The surface this binder covers is a helix and the strand edge beside it, on a YCII-related domain-containing protein from Fomitopsidaceae. The helix offers a mixed face: greasy side chains and a tryptophan along part of it, small hydroxyl-bearing residues and a glutamine along the rest. Every structure and every verdict below is computed; the verdicts express predicted interface quality, and no experiment stands behind them.

Target sequence: MSDGRHLFVFAAPYKVNDPEAMKRRDAHRPAHVQRLTSMWSDGTVQLGGPMLTADSNPAGPPAEQKPHGSFIIFRAESAAKVREIIEADLFYTQDIWVKDEIRINPILAAGPALKP

Starting binder, a 93-residue helical minibinder: SKLFEGLDDEEAKLRLLIIGYIFVRSLKEKGMEEKAKELHKFVKEHEDDELEELIESLKKFLKKKGLEDEFEEFMNHLEENPEELERFVYYMN

Predicted structure:
């Protein structure tokens, strides 16, 4: 009954030690979010959000939730398709993610699918 | 509306596009698959509109597809449940 797509994890840190990259992240984040929300609406993105620094307070106000990188669960035909999606993303083309630390792997989910 | 408070036109446009995509998912969950597909296509085709053009085109689309009441109920729902929109604004990377 599958539609030929499988689950993949994507994770990549931002260039957090490069202030200019983080300025580009802030500037491009609204368009980046809009694009990911489109893909969430059609099922391509199953879950996504910023990974926070270890000293962040996830229950706290936004100022205590310090972004460190992206984590996204894709439903896609292949890892190559996920890489194509990622390489077209503003966080890739505007040099916001640490490209040599991008991780894309298929996953086997042991629990119910996450819901928004 | 409070959903757009403090935003300039470009920010408000992007916010409205995000709302549009969440509305697509809402229509799917109500079993309105064909209208959801049409709305998704509409939002995608209008991603480059300026805010005023997007608002005008959206009003015409909603009227043409008989979705005006549905969209009003959806917007009221987001006003009453702001965390649903904030999830995308703050948490979608």
């Amino acid at each position: 009954m599958s539609d030929g797509r499988h689950l993949f994890v994507f994770a990549a840190p931002y260039k957090v030690n490069d202030p200019e990259a983080m300025k580009r992240r802030d500037a491009h984040r609204p368009a980046h979010v809009q694009r990911l929300t489109s893909m969430w609406s059609d099922g391509t993105v199953q879950l996504g959000g910023p990974m926070l620094t270890a000293d962040s307070n996830p229950a706290g106000p936004p100022a205590e939730q310090k972004p460190h990188g992206s984590f996204i669960i894709f439903r896609a035909e292949s890892a190559a398709k996920v890489r194509e999606i990622i390489e077209a993303d503003l966080f890739y083309t505007q040099d916001i993610w640490v490209k040599d630390e991008i991780r894309i792997n298929p996953i086997l989910a042991a629990g119910p699918a996450l819901k928004p | 509306s409070k959903l757009f408070e403090g935003l300039d036109d470009e920010e408000a446009k992007l916010r409205l596009l995000i709302i549009g995509y969440i509305f697509v998912r809402s229509l799917k969950e109500k079993g309105m698959e064909e209208k959801a597909k049409e709305l998704h296509k509409f939002v995608k085709e209008h991603e480059d509109d300026e805010l005023e053009e997007l608002i005008e085109s959206l009003k015409k689309f909603l009227k043409k597809k008989g979705l005006e009441d549905e969209f009003e109920e959806f917007m009221n729902h987001l006003e009453e449940n702001p965390e649903e929109l904030e999830r995308f604004v703050y948490y979608m990377n």

In the starting model, the binder's helix 1 lies along the target's helical stretch from P30 to S41. Its L14 meets P30 and A31, L17 and I18 meet Q34, and Y21 reaches Q34, T37, S38 and S41. The binder's R25 packs against the target's W40 and hydrogen-bonds to its backbone. From the loop after helix 2, E47 hydrogen-bonds to Q34. At the binder's C-terminal end, F88 packs on T37 and W40, the backbones of V89 and Y90 hydrogen-bond to R29, and M92 settles among V33, L36, W40 and G48. The starting binder is the first parent.

Step 1 is the substitution I18L, in the middle of helix 1. It is favored by the calculation and becomes the parent. I18 packs on the target's Q34; L18 packs on T37 instead. Nearby, the binder's H40 gains a hydrogen bond to S38, while Y21 loses its packing on Q34. Leucine and isoleucine are equally greasy and equal in size, so the gain probably comes from this rearrangement rather than from a change in chemistry.

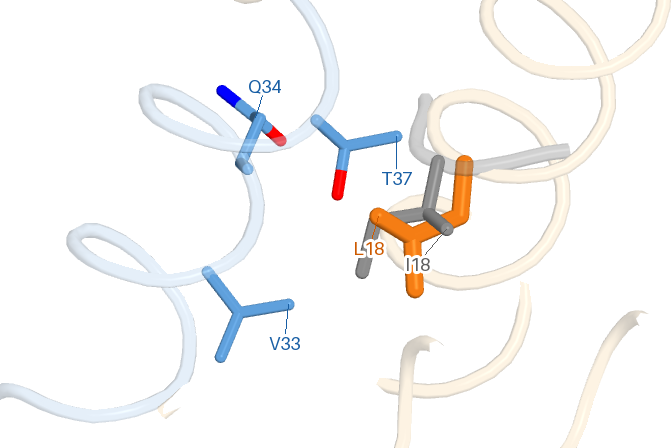
Close-up of I18L, with the old side chain in gray, the new one in orange and the target's V33, Q34 and T37 in blue. Dashes in these pictures mark polar contacts in a single prediction; only those that persist from model to model count as bonds in the text.

Step 2 pairs L14K, near the start of helix 1, with E47F, in the loop after helix 2. The calculation strongly disfavors the pair, and the parent stays. In the parent, L14 only grazes the target's P30 and Q34, and E47 packs on Q34. Neither new side chain is placed with confidence. Lysine brings a charge to a spot beside a proline, and phenylalanine removes one beside a polar glutamine; either may hurt, but the pair cannot say which does.

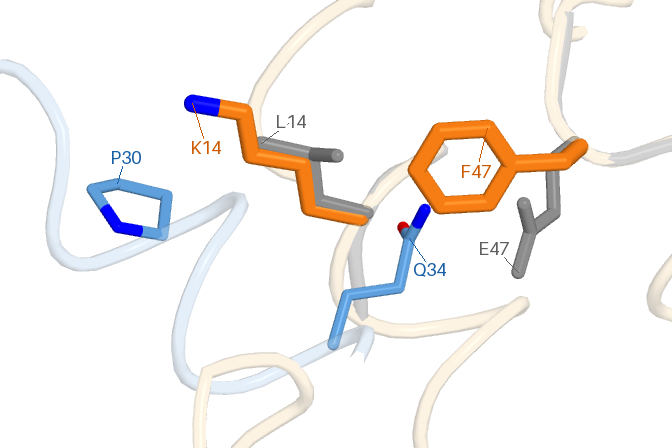
Close-up of E47F and L14K laid onto the earlier design's pose, with the target's P30 and Q34.

Step 3 combines E47D with F88Y, the latter on helix 5. This pair also scores far below the parent, which is kept. D47 has only a marginal contact with the target's Q34, where E47 packs against it; aspartate is the shorter acid, which may be why. Y88 keeps W40, gives up T37 and picks up P116. The two effects remain tangled.

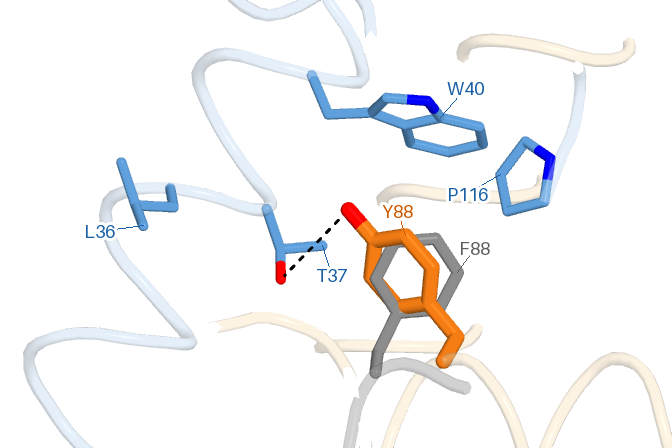
Close-up of F88Y, with the target's L36, T37, W40 and P116.

Step 4 returns to position 14 with L14F alone. The result scores above the parent and replaces it. Where L14 merely brushes the target's P30 and Q34, F14 packs firmly on P30 and V33. A greasy side chain in solid contact with greasy neighbors is a plausible source of the predicted gain.

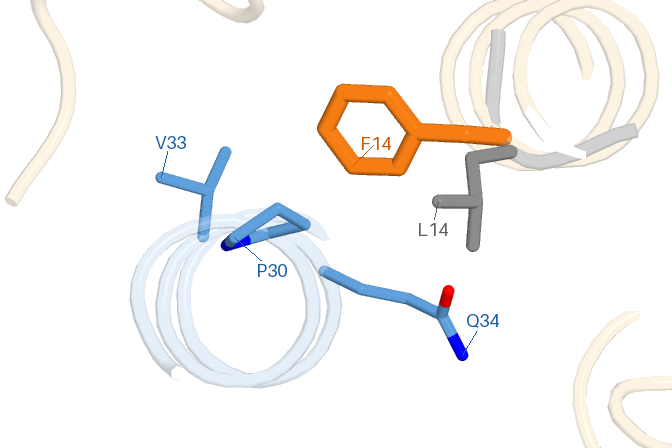
Close-up of L14F, with the target's P30, V33 and Q34.

Step 5 joins L18I, which restores the original residue, to Y91R, near the end of helix 5. Together they are favored by the calculation, and both are carried forward. I18 packs on the target's Q34 and T37, where L18 has V33 and T37. R91, like Y91 before it, makes only light contact around R29, G49 and P50. The neighboring Y90 gains a hydrogen bond to the target's Q65, which may help, though nothing here divides the credit between the two substitutions.

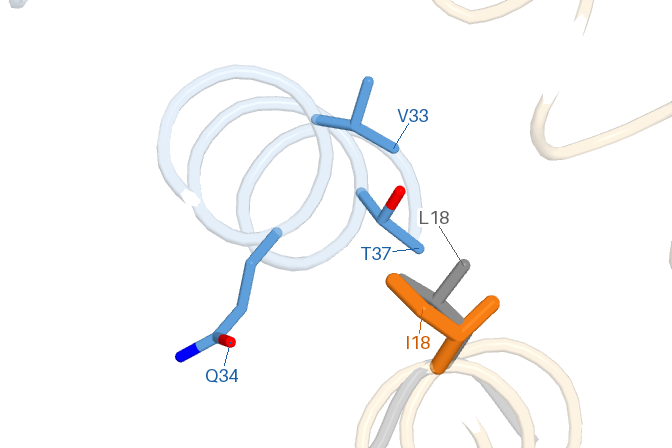
Close-up of L18I, with the target's V33, Q34 and T37.

Step 6 tests R91M by itself. It scores below the parent, so R91 remains. M91 actually packs more firmly, on the target's G48. Its neighbors lose ground, however: Y90 drops its hydrogen bond to Q65, and N93 drops both its hydrogen bond to Y14 and its packing on G49. Those losses probably outweigh the new greasy contact.

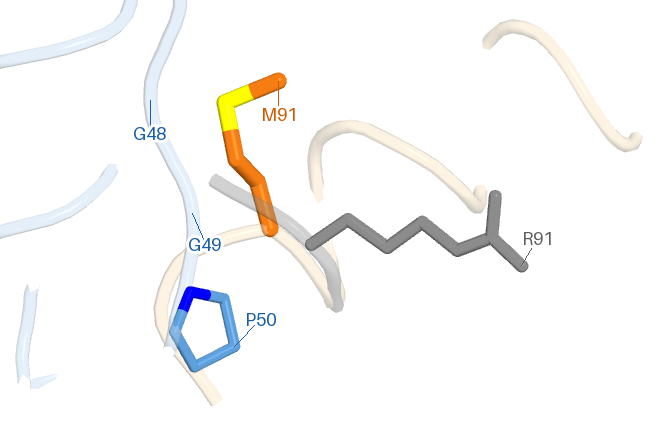
Close-up of R91M, with the target's G48, G49 and P50.

Step 7 is F14V, trimming the side chain near the start of helix 1. It scores level with the parent, which is retained. V14 still packs on the target's P30 but no longer on V33, while the binder's L17 gains packing on Q34. Valine is smaller yet just as nonpolar in character, which may be enough beside the proline.

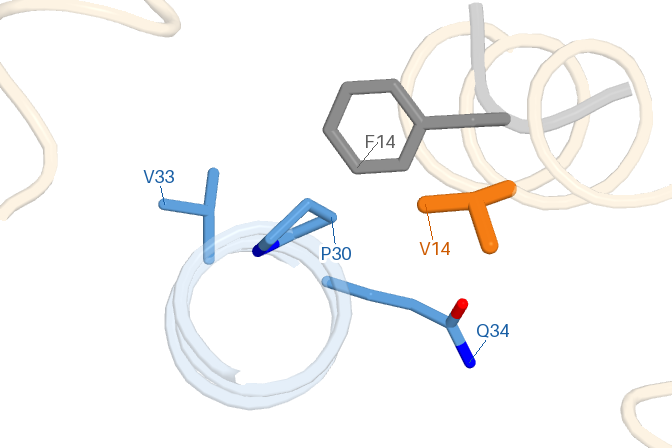
Close-up of F14V, with the target's P30, V33 and Q34.

Step 8 puts F14L together with E47H. The calculation disfavors this pair heavily, and the parent stands. L14 packs on the target's P30, A31 and Q34, so contact there is not lacking. H47, though, only skims Q34, where E47 makes a hydrogen bond. That lost bond is a reasonable suspect, but the substitutions are not separated.

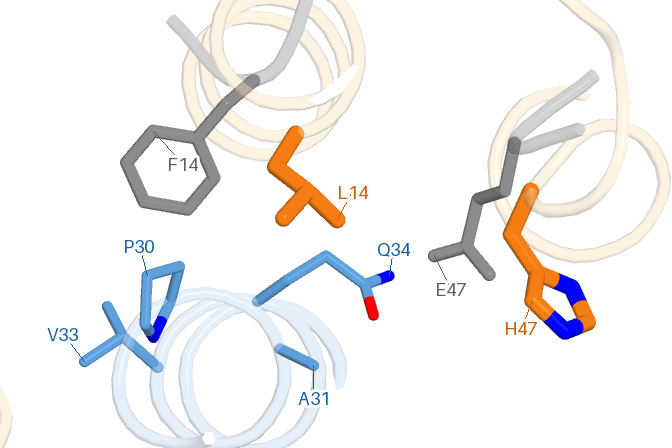
Close-up of F14L and E47H, with the target's P30, A31, V33 and Q34.

Step 9 is Y21H, at the center of helix 1. It scores below the parent and is not kept. H21 still packs on the target's T37, S38 and S41, and even adds hydrogen bonds to both serines. Elsewhere, H40 loses its hydrogen bond to S38 and E47 loses its own to Q34. Histidine's smaller ring may support the surroundings less well; its direct contacts alone do not explain the drop.

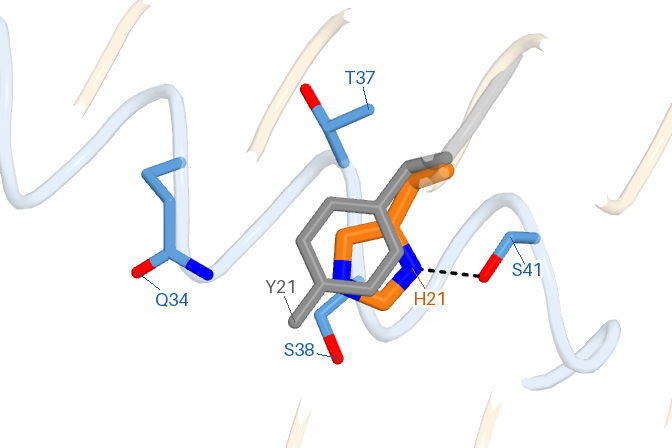
Close-up of Y21H, with the target's Q34, T37, S38 and S41.

Step 10 changes two helix 1 positions at once, Y21W and V24W. The outcome is far below the parent, which is unchanged. Y21 covers the target's T37, S38 and S41, and V24 packs on S41; neither tryptophan is placed confidently. Two bulky rings against these small residues may simply be too much, V24W being the larger jump in size, but the pair does not show whether either would pass alone.

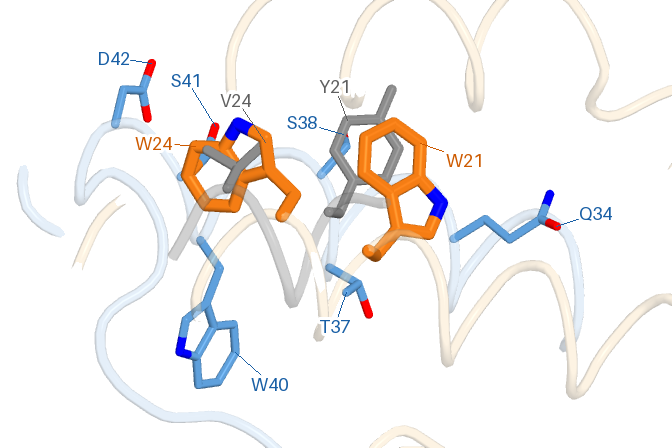
Close-up of Y21W and V24W, with the target's Q34, T37, S38, W40, S41 and D42.

Step 11 is M92L, in the C-terminal loop. The calculation disfavors it, and M92 stays. L92 keeps the target's V33 and L36, and trades W40 for T37 and G48. Meanwhile the backbone hydrogen bond from Y90 to R29 disappears, as does N93's packing on G49. Since leucine is as greasy as this spot could ask, the cost more likely lies in the lost W40 contact and those neighboring changes.

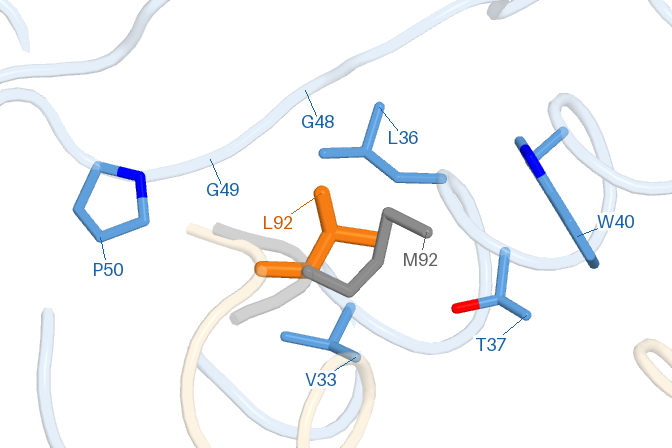
Close-up of M92L, with the target's V33, L36, T37, W40, G48, G49 and P50.

Step 12 tries M92Q at the same position. It too scores below the parent and is set aside. Q92 leaves V33, L36 and W40 altogether and makes only faint contact with the target's R25, R29 and P50. The hydrogen bonds from Y90 to Q65 and from N93 to Y14 go as well. A polar side chain is probably a poor replacement among such nonpolar neighbors.

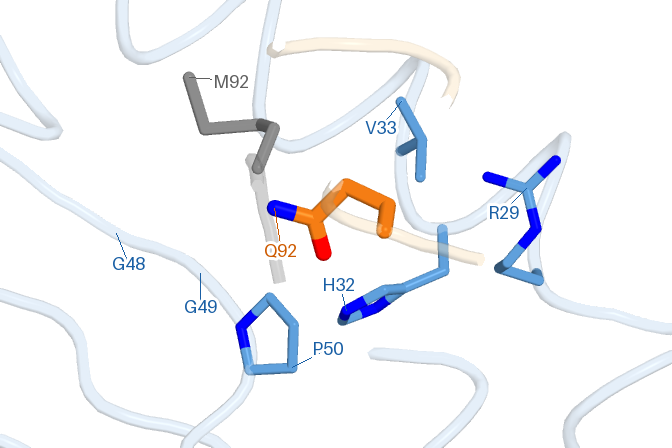
Close-up of M92Q, with the old binder laid onto the new pose and the target's R29, H32, V33, G48, G49 and P50.

Step 13 is I22V, on helix 1. It makes no real difference to the score, and the parent is kept. Both side chains pack on the target's W40. Valine is slightly smaller but equally nonpolar, so the near-tie is unsurprising.

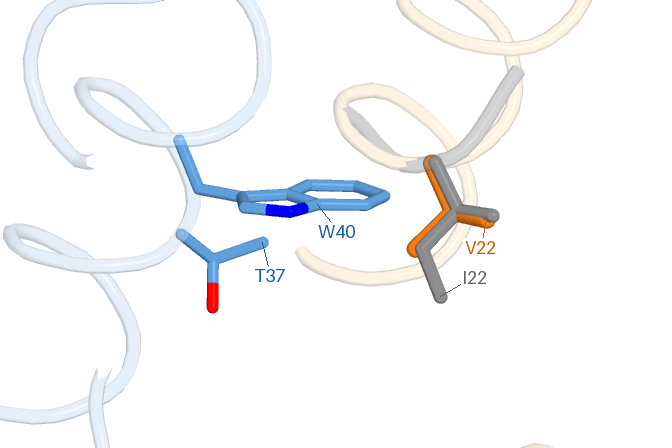
Close-up of I22V, with the target's T37 and W40.

Step 14 couples I22L with N93A, at the binder's last residue. The pair scores below the parent and is dropped. L22 still packs on the target's W40. N93, by contrast, hydrogen-bonds to Y14, H32 and S70 and to the backbone of G49, and A93 keeps only a backbone hydrogen bond to S70. Alanine has no polar group to offer, which makes it the likelier culprit, though not a proven one.

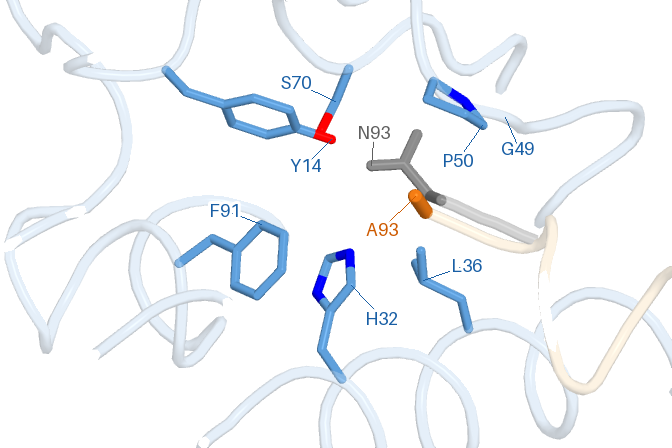
Close-up of N93A, with the target's Y14, H32, L36, G49, P50, S70 and F91.

Step 15 is F88H, on helix 5. It scores about even with the parent, which carries on. H88 packs on T37 and W40 of the target just as F88 does, and adds a hydrogen bond to T37. Histidine is also aromatic, which may be why the exchange is tolerated.

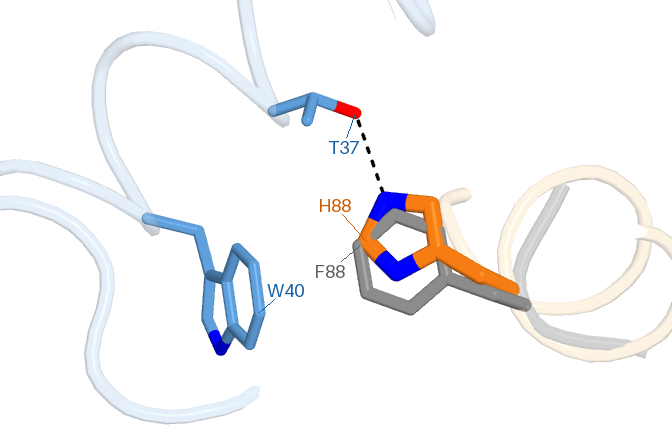
Close-up of F88H, with the target's T37 and W40.

Step 16 brings F88I and N93Q together. They are disfavored by the calculation, leaving the parent in place. I88 holds on to T37 and W40. Q93 gives up the target's Y14, H32 and G49 for R25 and R29, and Y90 loses its hydrogen bonds to R29 and Q65. Glutamine is longer than asparagine and may not fit the same polar pocket, but a share of the loss could belong to I88.

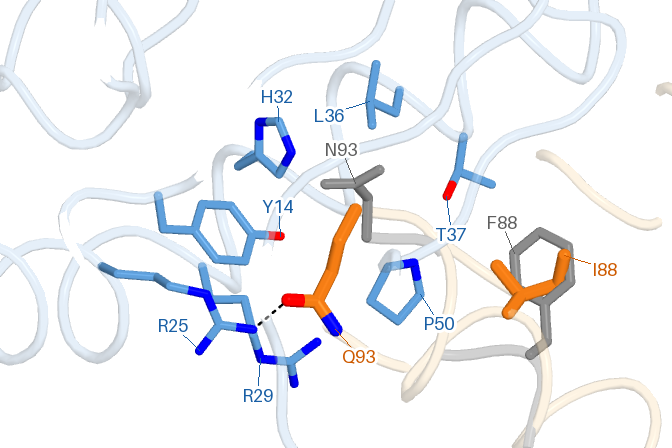
Close-up of N93Q and F88I, with the target's Y14, R25, R29, H32, L36, T37 and P50.

Step 17 is L17F, on helix 1. The score stays level with the parent, and L17 is retained. L17 scarcely meets the target's Q34, while F17 packs on it. The added contact brings no predicted gain, and the contacts do not say why.

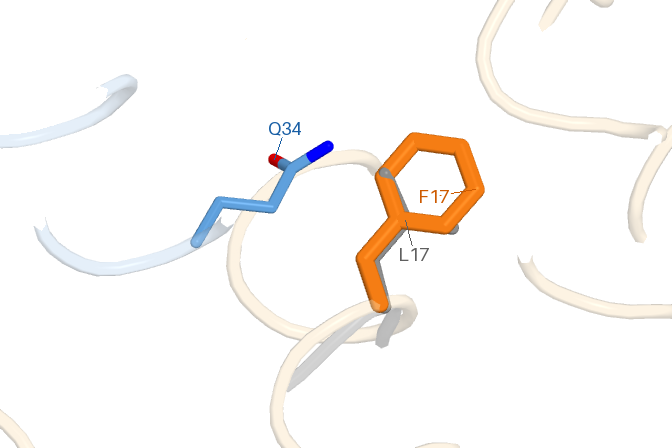
Close-up of L17F, with the target's Q34.

The best design is therefore the parent set in step 5. It differs from the starting binder by L14F and Y91R, with position 18 back to isoleucine, and it scores far above that start.

Final binder: SKLFEGLDDEEAKFRLLIIGYIFVRSLKEKGMEEKAKELHKFVKEHEDDELEELIESLKKFLKKKGLEDEFEEFMNHLEENPEELERFVYRMN

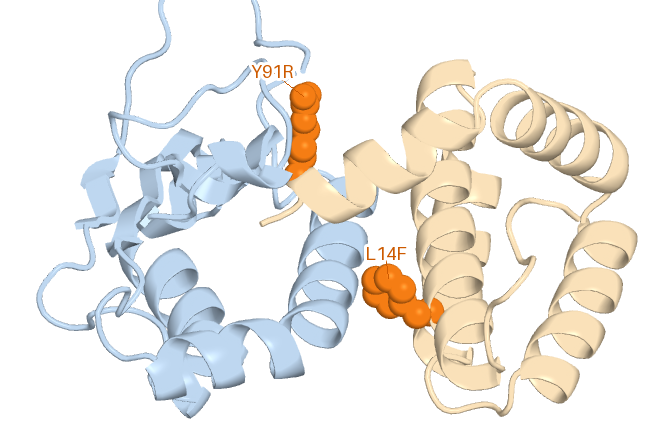
The whole final complex, with the target in pale blue, the binder in pale orange and the side chains that differ from the start as orange spheres.

What the predictions favor for this target is a nonpolar and aromatic ridge on helix 1, closed off by a precise C-terminal end. Position 14, facing P30, wants a greasy side chain: phenylalanine scores above leucine in one background and level with valine in another, while lysine appears only in a pair that fails badly. Position 18 accepts isoleucine or leucine, with no clear preference. Position 21, over T37, S38 and S41, favors tyrosine over histidine. Position 22, against W40, takes isoleucine or valine equally. Tryptophans at 21 and 24 together are best avoided.

Position 88, against T37 and W40, suits phenylalanine or histidine; tyrosine and isoleucine are seen only in losing pairs, so they stay unresolved. Position 92 favors methionine over both leucine and glutamine, so greasiness alone is not enough there. Position 91 favors arginine over methionine, despite its light contact. Asparagine at 93 makes a rich polar network, and glutamate at 47 hydrogen-bonds to Q34; every replacement at either position comes in a pair that scores below its parent, so keeping both is prudent rather than proven. Above all, a new contact is no guarantee of a better score: several substitutions gain one and still lose, often as hydrogen bonds nearby disappear.